# Side-chain substitutions in a minibinder against a SANT/Myb domain

The target is a SANT/Myb domain from *Hexamita inflata*.

Target sequence: MAVQLRFATRADDTAVFTNDRELCSQVNEHLATHGQKFFWTSLQALMPSKTVKQLREYYQNSFLRVLYDSQIDVQDKELLREMIESQREASPTDIANQFLEVCQNKNYFRRNIVMYVINMKRK

Starting binder: SKEELIRILENYFKDRNPEAAEELREAVLEGDERKVKDVLAKYLKGNPPLLFIYNFIVSYIFDEVRSQ

Predicted starting complex, target first:
Amino acid sequence: MAVQLRFATRADDTAVFTNDRELCSQVNEHLATHGQKFFWTSLQALMPSKTVKQLREYYQNSFLRVLYDSQIDVQDKELLREMIESQREASPTDIANQFLEVCQNKNYFRRNIVMYVINMKRK
Amino acid sequence: SKEELIRILENYFKDRNPEAAEELREAVLEGDERKVKDVLAKYLKGNPPLLFIYNFIVSYIFDEVRSQ
């Protein structure tokens, strides 16, 4: 029952983490190093009404937001608008993925880009 | 739901630290996510992996409640 996640880089830090950014960074480093199966199955055991997919998607789409810039540069907003207009039939997710490929040197959060596309299409 | 969050927190805290379980229950019923996380930080400060797990669960359920 007390079997908990073990972080390869930080398991014994006595500092109190009240900043989700610090915790997310440690979790991302752990998952990159050790793989994901034990982490998500341990978490799912605590939330039996949820699936591993739901928990992983919440982490990736919402919880990780603190690691990324929330603002989109003016030049990049214009590029995104042009992409939306030229690809009217593409899904917001497909447009966001293409945009992020072009803007690899920026630290944008995929979910924010998807929502921005959705909101622009509503106009 | 809030009831689900209370059950999850009590499953861990009720036998280990009844005072923490009561503080957490009160904070959840008040709908005060920050207070829940502050109490968790107080009682789990020596266990960062466990603090992450419960912070994640708290965030998930409060976001779920707000999003309907």

None of these binders has been made or assayed, so every structure and outcome is a computed prediction.

## 1. A41S and K45R

The A41S/K45R mutant comes out about level with the starting sequence in the prediction. Binder position 41 has no lasting target contact as alanine or serine. The loop residue Lys45 rests against target Val16, whereas arginine does not, and the salt bridge from binder Glu4 to target Lys50 also disappears. These losses seem to cost little, and the start remains the parent sequence.

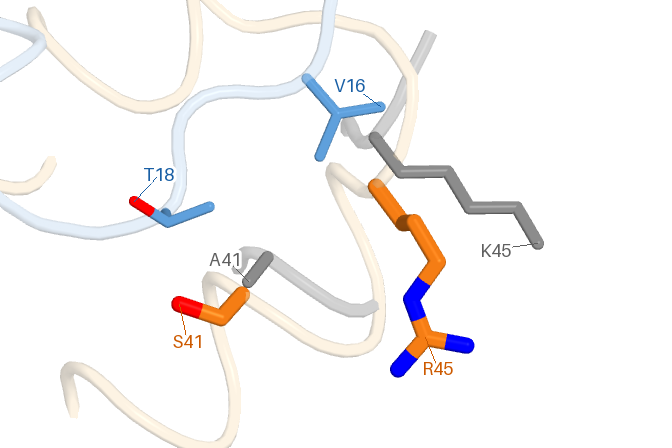
K45R and A41S near target Val16 and Thr18, with old side chains in gray, new ones in orange and target residues in blue. These views use one predicted model apiece and draw its polar contacts as dashes; the text counts only contacts that most of the models share.

## 2. S59M

S59M is predicted to bind better and joins the parent sequence. Ser59, in binder helix 4, lies against target Tyr58 and Phe63. Methionine keeps the Phe63 contact and the backbone hydrogen bond to Tyr58, and its longer, nonpolar side chain plausibly suits this aromatic patch.

The binder also repositions, which may contribute. Its Phe52 gains target Gln26 and His30, and its Ile53 gains target Phe39. Meanwhile, binder Pro48 and Pro49 leave target Phe17 and Leu5, and binder Glu4 loses its salt bridge.

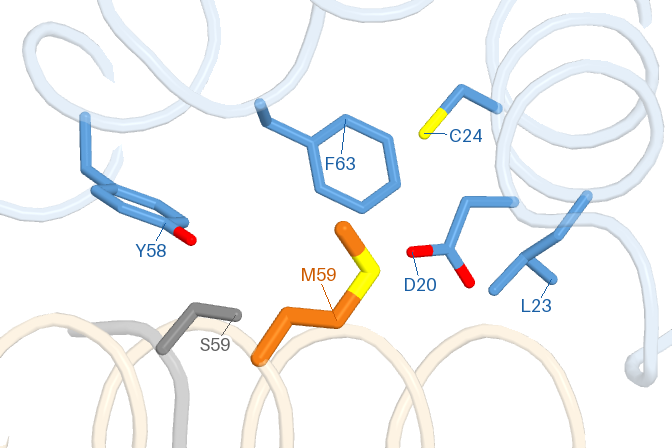
S59M with target Asp20, Leu23, Cys24, Tyr58 and Phe63.

## 3. F56L

With F56L the modelled interface deteriorates, so phenylalanine stays. Phe56, in binder helix 4, sits among target Phe39, Leu43, Leu55, Tyr58, Tyr59 and Phe63. Leucine no longer reaches Phe39 or Leu55, the binder moves, and its Phe52 loses target His30. Although leucine is hydrophobic, it is probably too small to replace the ring in this pocket.

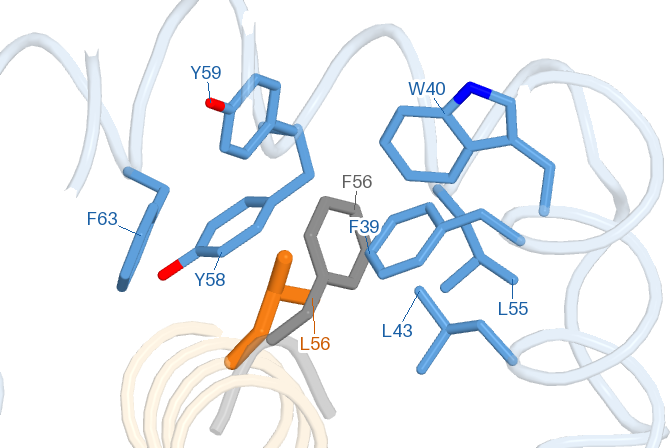
F56L among target Phe39, Trp40, Leu43, Leu55, Tyr58, Tyr59 and Phe63.

## 4. P48K

P48K comes out ahead in the prediction and is carried forward. Pro48, early in binder helix 4, has no persistent target contact in the parent sequence, and lysine only grazes target Gln26. So light a contact does not explain the gain.

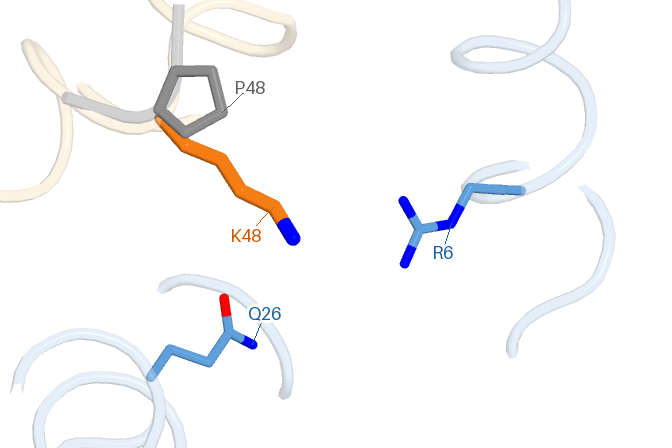
P48K near target Arg6 and Gln26.

## 5. P49L

P49L is expected to reduce affinity and is not kept. Pro49, in binder helix 4, has no regular partner, while leucine reaches target Val3 and Phe39. Binder Lys37 adds packing against target Asp20, and binder Asp63 forms a salt bridge with target Arg65. However, binder Arg66 also comes close to Arg65. Repulsion between the arginines might offset the gains, though the contacts leave the cause uncertain.

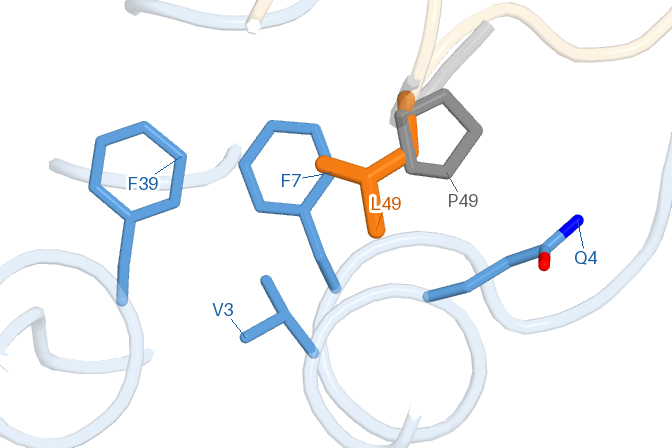
P49L near target Val3, Gln4, Phe7 and Phe39, with the old binder overlaid on the new pose.

## 6. K37R and D38W

Together, K37R and D38W leave predicted binding essentially unchanged, and neither is adopted. Both lie in binder helix 3. Arginine preserves the salt bridge to target Asp20 and adds a hydrogen bond to the backbone of target Phe17. Tryptophan settles against target Thr14 and Thr18, which aspartate only skims. Binder Arg34 and Lys45 also pick up partners, so a busier interface is not necessarily a better one.

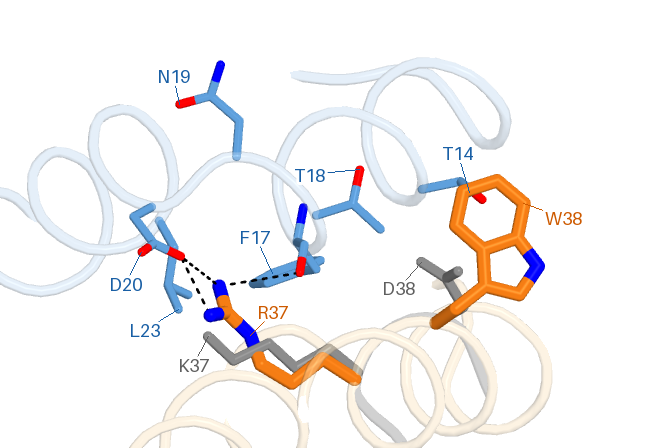
K37R and D38W with target Thr14, Phe17, Thr18 and Asp20.

## 7. F56L

F56L, now on a background containing Lys48, again scores below the parent sequence in the prediction and is dropped. The binder moves, and this time its leucine holds target Phe39 but loses Leu55 and Tyr59. Both leucine mutants miss target Leu55, which supports the idea that the pocket needs the reach of phenylalanine.

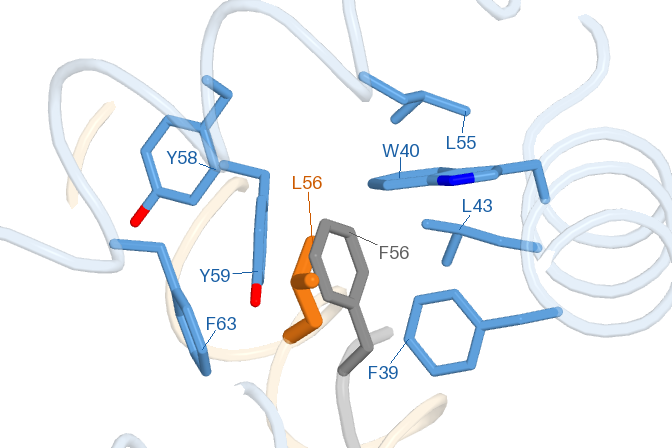
F56L with target Phe39, Trp40, Leu43, Leu55, Tyr58, Tyr59 and Phe63.

## 8. L51I

L51I makes no clear difference to expected affinity, so leucine remains. Leu51, in binder helix 4, leans on target Phe17. Isoleucine, which branches closer to the backbone, gives up that contact, suggesting that it contributes little.

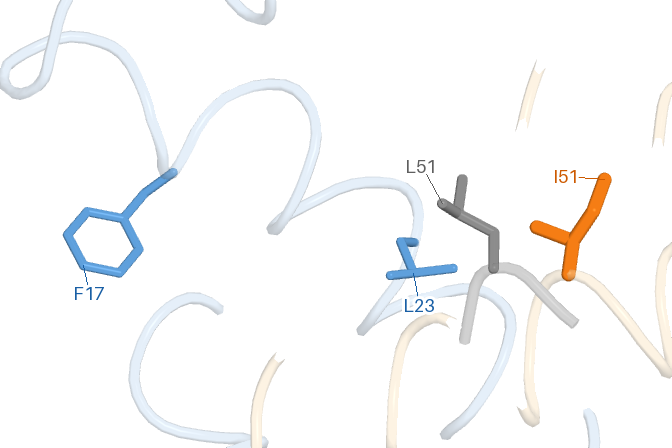
L51I beside target Phe17 and Leu23.

## 9. R7K

The R7K mutant is predicted to bind about as well as the parent sequence and is set aside. Neither side chain engages the target consistently from binder helix 1, and the substitution preserves the positive charge.

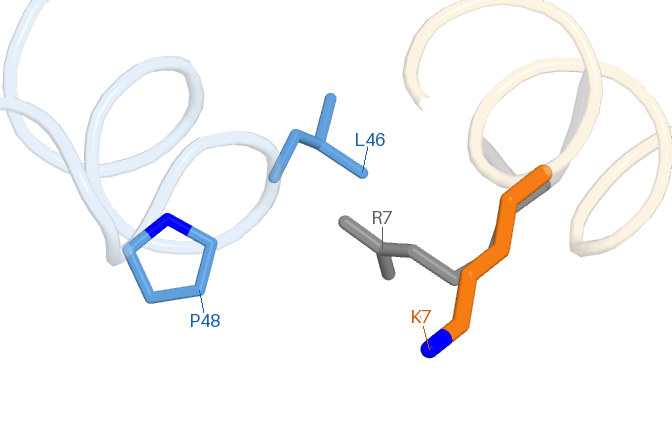
R7K with target Leu46 and Pro48.

## 10. R34N and K37E

The R34N/K37E mutant comes out far behind in the prediction and is discarded. In the parent sequence, binder Arg34 brushes target Thr18 and binder Lys37 pairs with target Asp20. The mutant cannot be placed reliably on the target, so its contacts are unknown. A glutamate facing Asp20 would turn attraction into repulsion, a likely cause, but neither helix 3 substitution is tested alone.

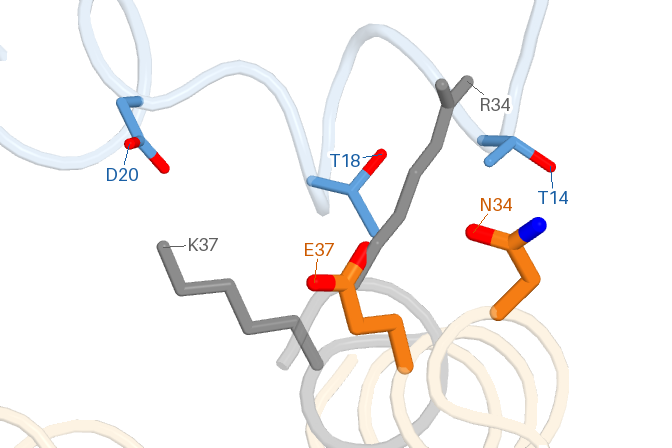
K37E and R34N near target Thr14, Thr18 and Asp20, with the mutant overlaid on the earlier design's pose.

## 11. D38N and I53A

With D38N and I53A the modelled interface holds roughly steady, and the parent sequence is retained. Binder position 38 trades faint contacts with target Thr14 and Thr18 for one with Phe17. Binder Ile53 sits against target Phe39, whereas alanine only skims Phe39, Leu43 and Leu46. Binder Phe56 loses Phe39 as well. Bulk at position 53 appears dispensable, at least in this pairing.

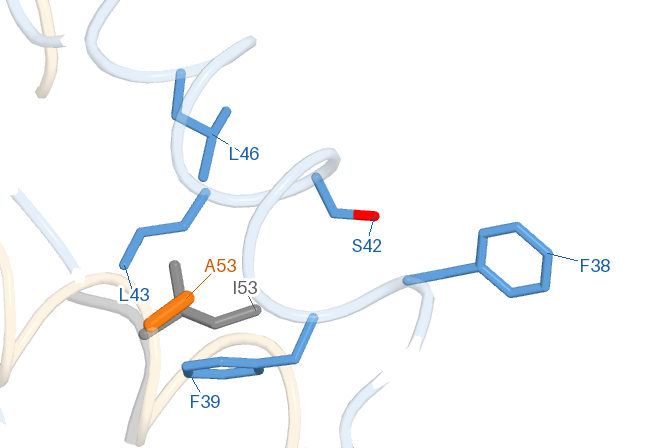
I53A with target Phe38, Phe39, Ser42, Leu43 and Leu46.

## 12. P49L and F52Y

Combining P49L with F52Y is expected to enhance affinity, and both enter the parent sequence. Binder Leu49 now meets target Phe38, where proline has no stable contact. Binder Tyr52 keeps the ring's contacts with target Gln26, Val27 and His30, exchanges Leu23 for Phe17, and hydrogen bonds to Gln26. Binder Asn55 also gains Phe17.

Since P49L alone falls behind on this same background, tyrosine appears to make the difference, perhaps because a ring bearing a hydroxyl suits this partly polar surface. Without F52Y alone, it is unclear whether leucine helps.

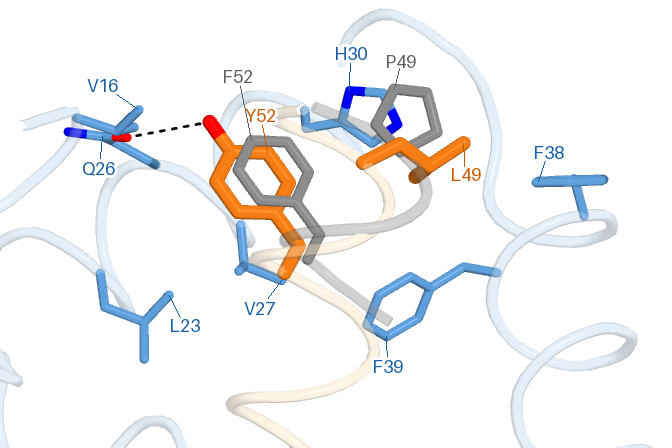
F52Y and P49L with target Leu23, Gln26, Val27, His30, Phe38 and Phe39.

## 13. N55A

N55A roughly ties with the parent sequence in the prediction and is not carried forward. Asn55, in binder helix 4, contacts target Phe17 and Leu23, and alanine retains only Leu23. New contacts may compensate: binder Ala41 meets Phe17, while binder Arg34 and Asn47 hydrogen bond to the target backbone at Thr18 and Asp13, respectively.

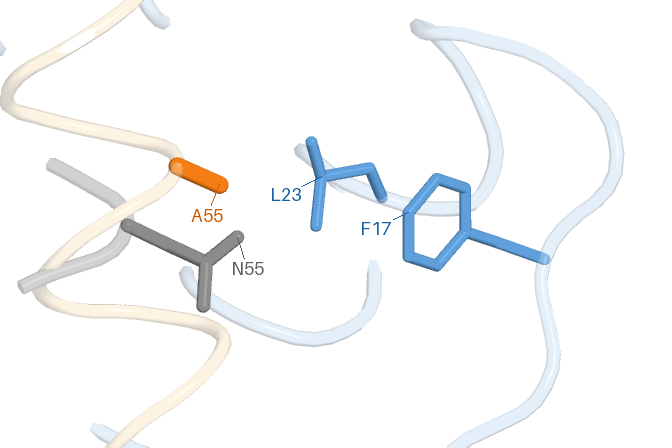
N55A beside target Phe17 and Leu23.

## 14. I57F and E64Y

The I57F/E64Y mutant is predicted to bind far worse and is rejected. In binder helix 4, Ile57 nestles against target Leu43, Leu46 and Met47, and Glu64 forms a salt bridge with target Lys50. No trustworthy bound arrangement emerges for the mutant. Phenylalanine may crowd the hydrophobic patch, and tyrosine removes the charge that pairs with Lys50, so either or both could be responsible.

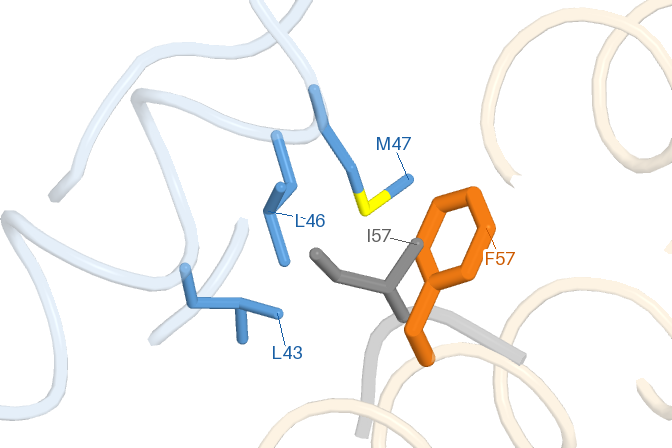
I57F with target Leu43, Leu46 and Met47.

## 15. I57W

The modelled interface deteriorates with I57W, so isoleucine stays. Tryptophan keeps target Leu46 and Met47 but loses Leu43. The binder resettles, and although its Leu49 and Ile53 gain contacts, its Ile61 leaves Met47 and its Glu4 loses a hydrogen bond to target Ser49. The large ring probably fits poorly here, consistent with the mutant containing Phe57.

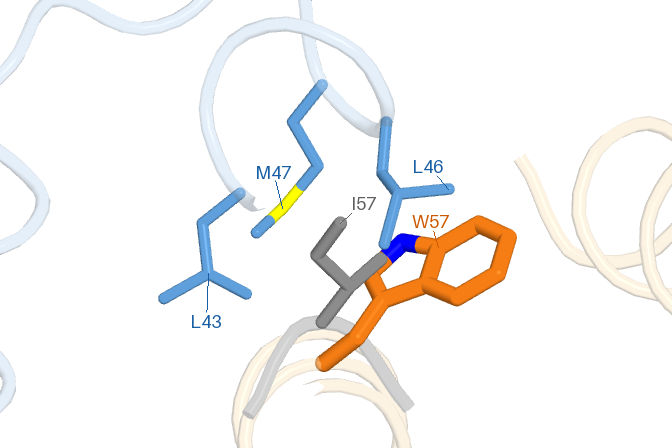
I57W with target Leu43, Leu46 and Met47.

## 16. R34K and K45R

R34K with K45R has little effect on predicted affinity, and the parent sequence stands. Binder position 34 loses its glancing contact with target Thr18, and binder Arg45 meets target Thr14 more lightly than lysine does. Both substitutions conserve charge at what appear to be peripheral positions.

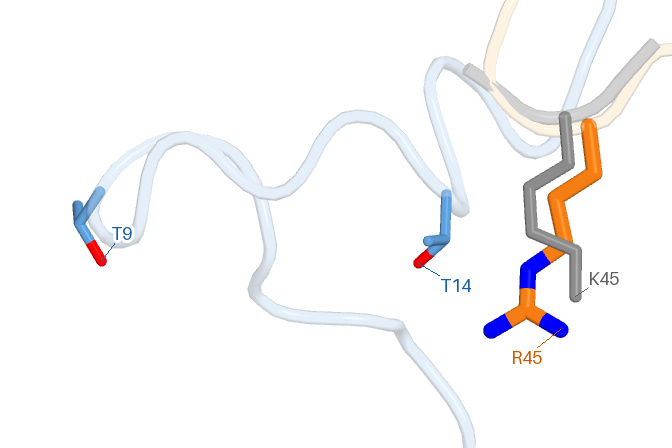
K45R near target Thr9 and Thr14.

## The final design and what the target wants

The best design carries P48K, P49L, F52Y and S59M. It is predicted to bind far better than the start, and its interface is modelled with confidence.

Final binder: SKEELIRILENYFKDRNPEAAEELREAVLEGDERKVKDVLAKYLKGNKLLLYIYNFIVMYIFDEVRSQ

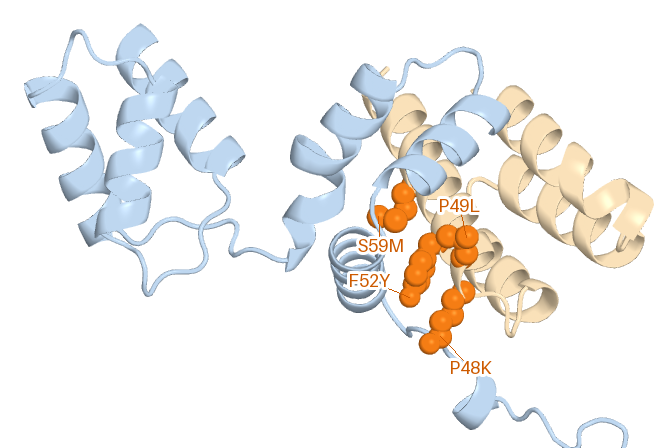
The final complex, with the target in pale blue, the binder in pale orange and side chains that differ from the start as orange spheres.

The predictions favor an interface carried by the hydrophobic face of binder helix 4. At its centre, Phe56 fills the pocket around target Leu55, Tyr58 and Tyr59, and the compact Ile57 lies against target Leu43, Leu46 and Met47. They also favor binder Met59 beside target Phe63, and binder Tyr52, tested only alongside Leu49, hydrogen bonding to target Gln26. Binder Lys48, which ends up against target Val16, helps for unclear reasons. Binder Tyr60, Ile61 and Asp63 extend the interface over target Met47 and Tyr58, but are never varied.

At the edges, the models retain complementary charges: lysine or arginine at binder position 37 facing target Asp20, and glutamate at binder position 64 facing target Lys50. The evidence that these charges matter comes only from double mutants.

The predictions argue against shrinking binder Phe56 to leucine, placing a large aromatic at position 57, introducing Leu49 without Tyr52 and, probably, reversing the charge at position 37. Extra contacts around target Thr14 and Thr18 bring no clear predicted benefit.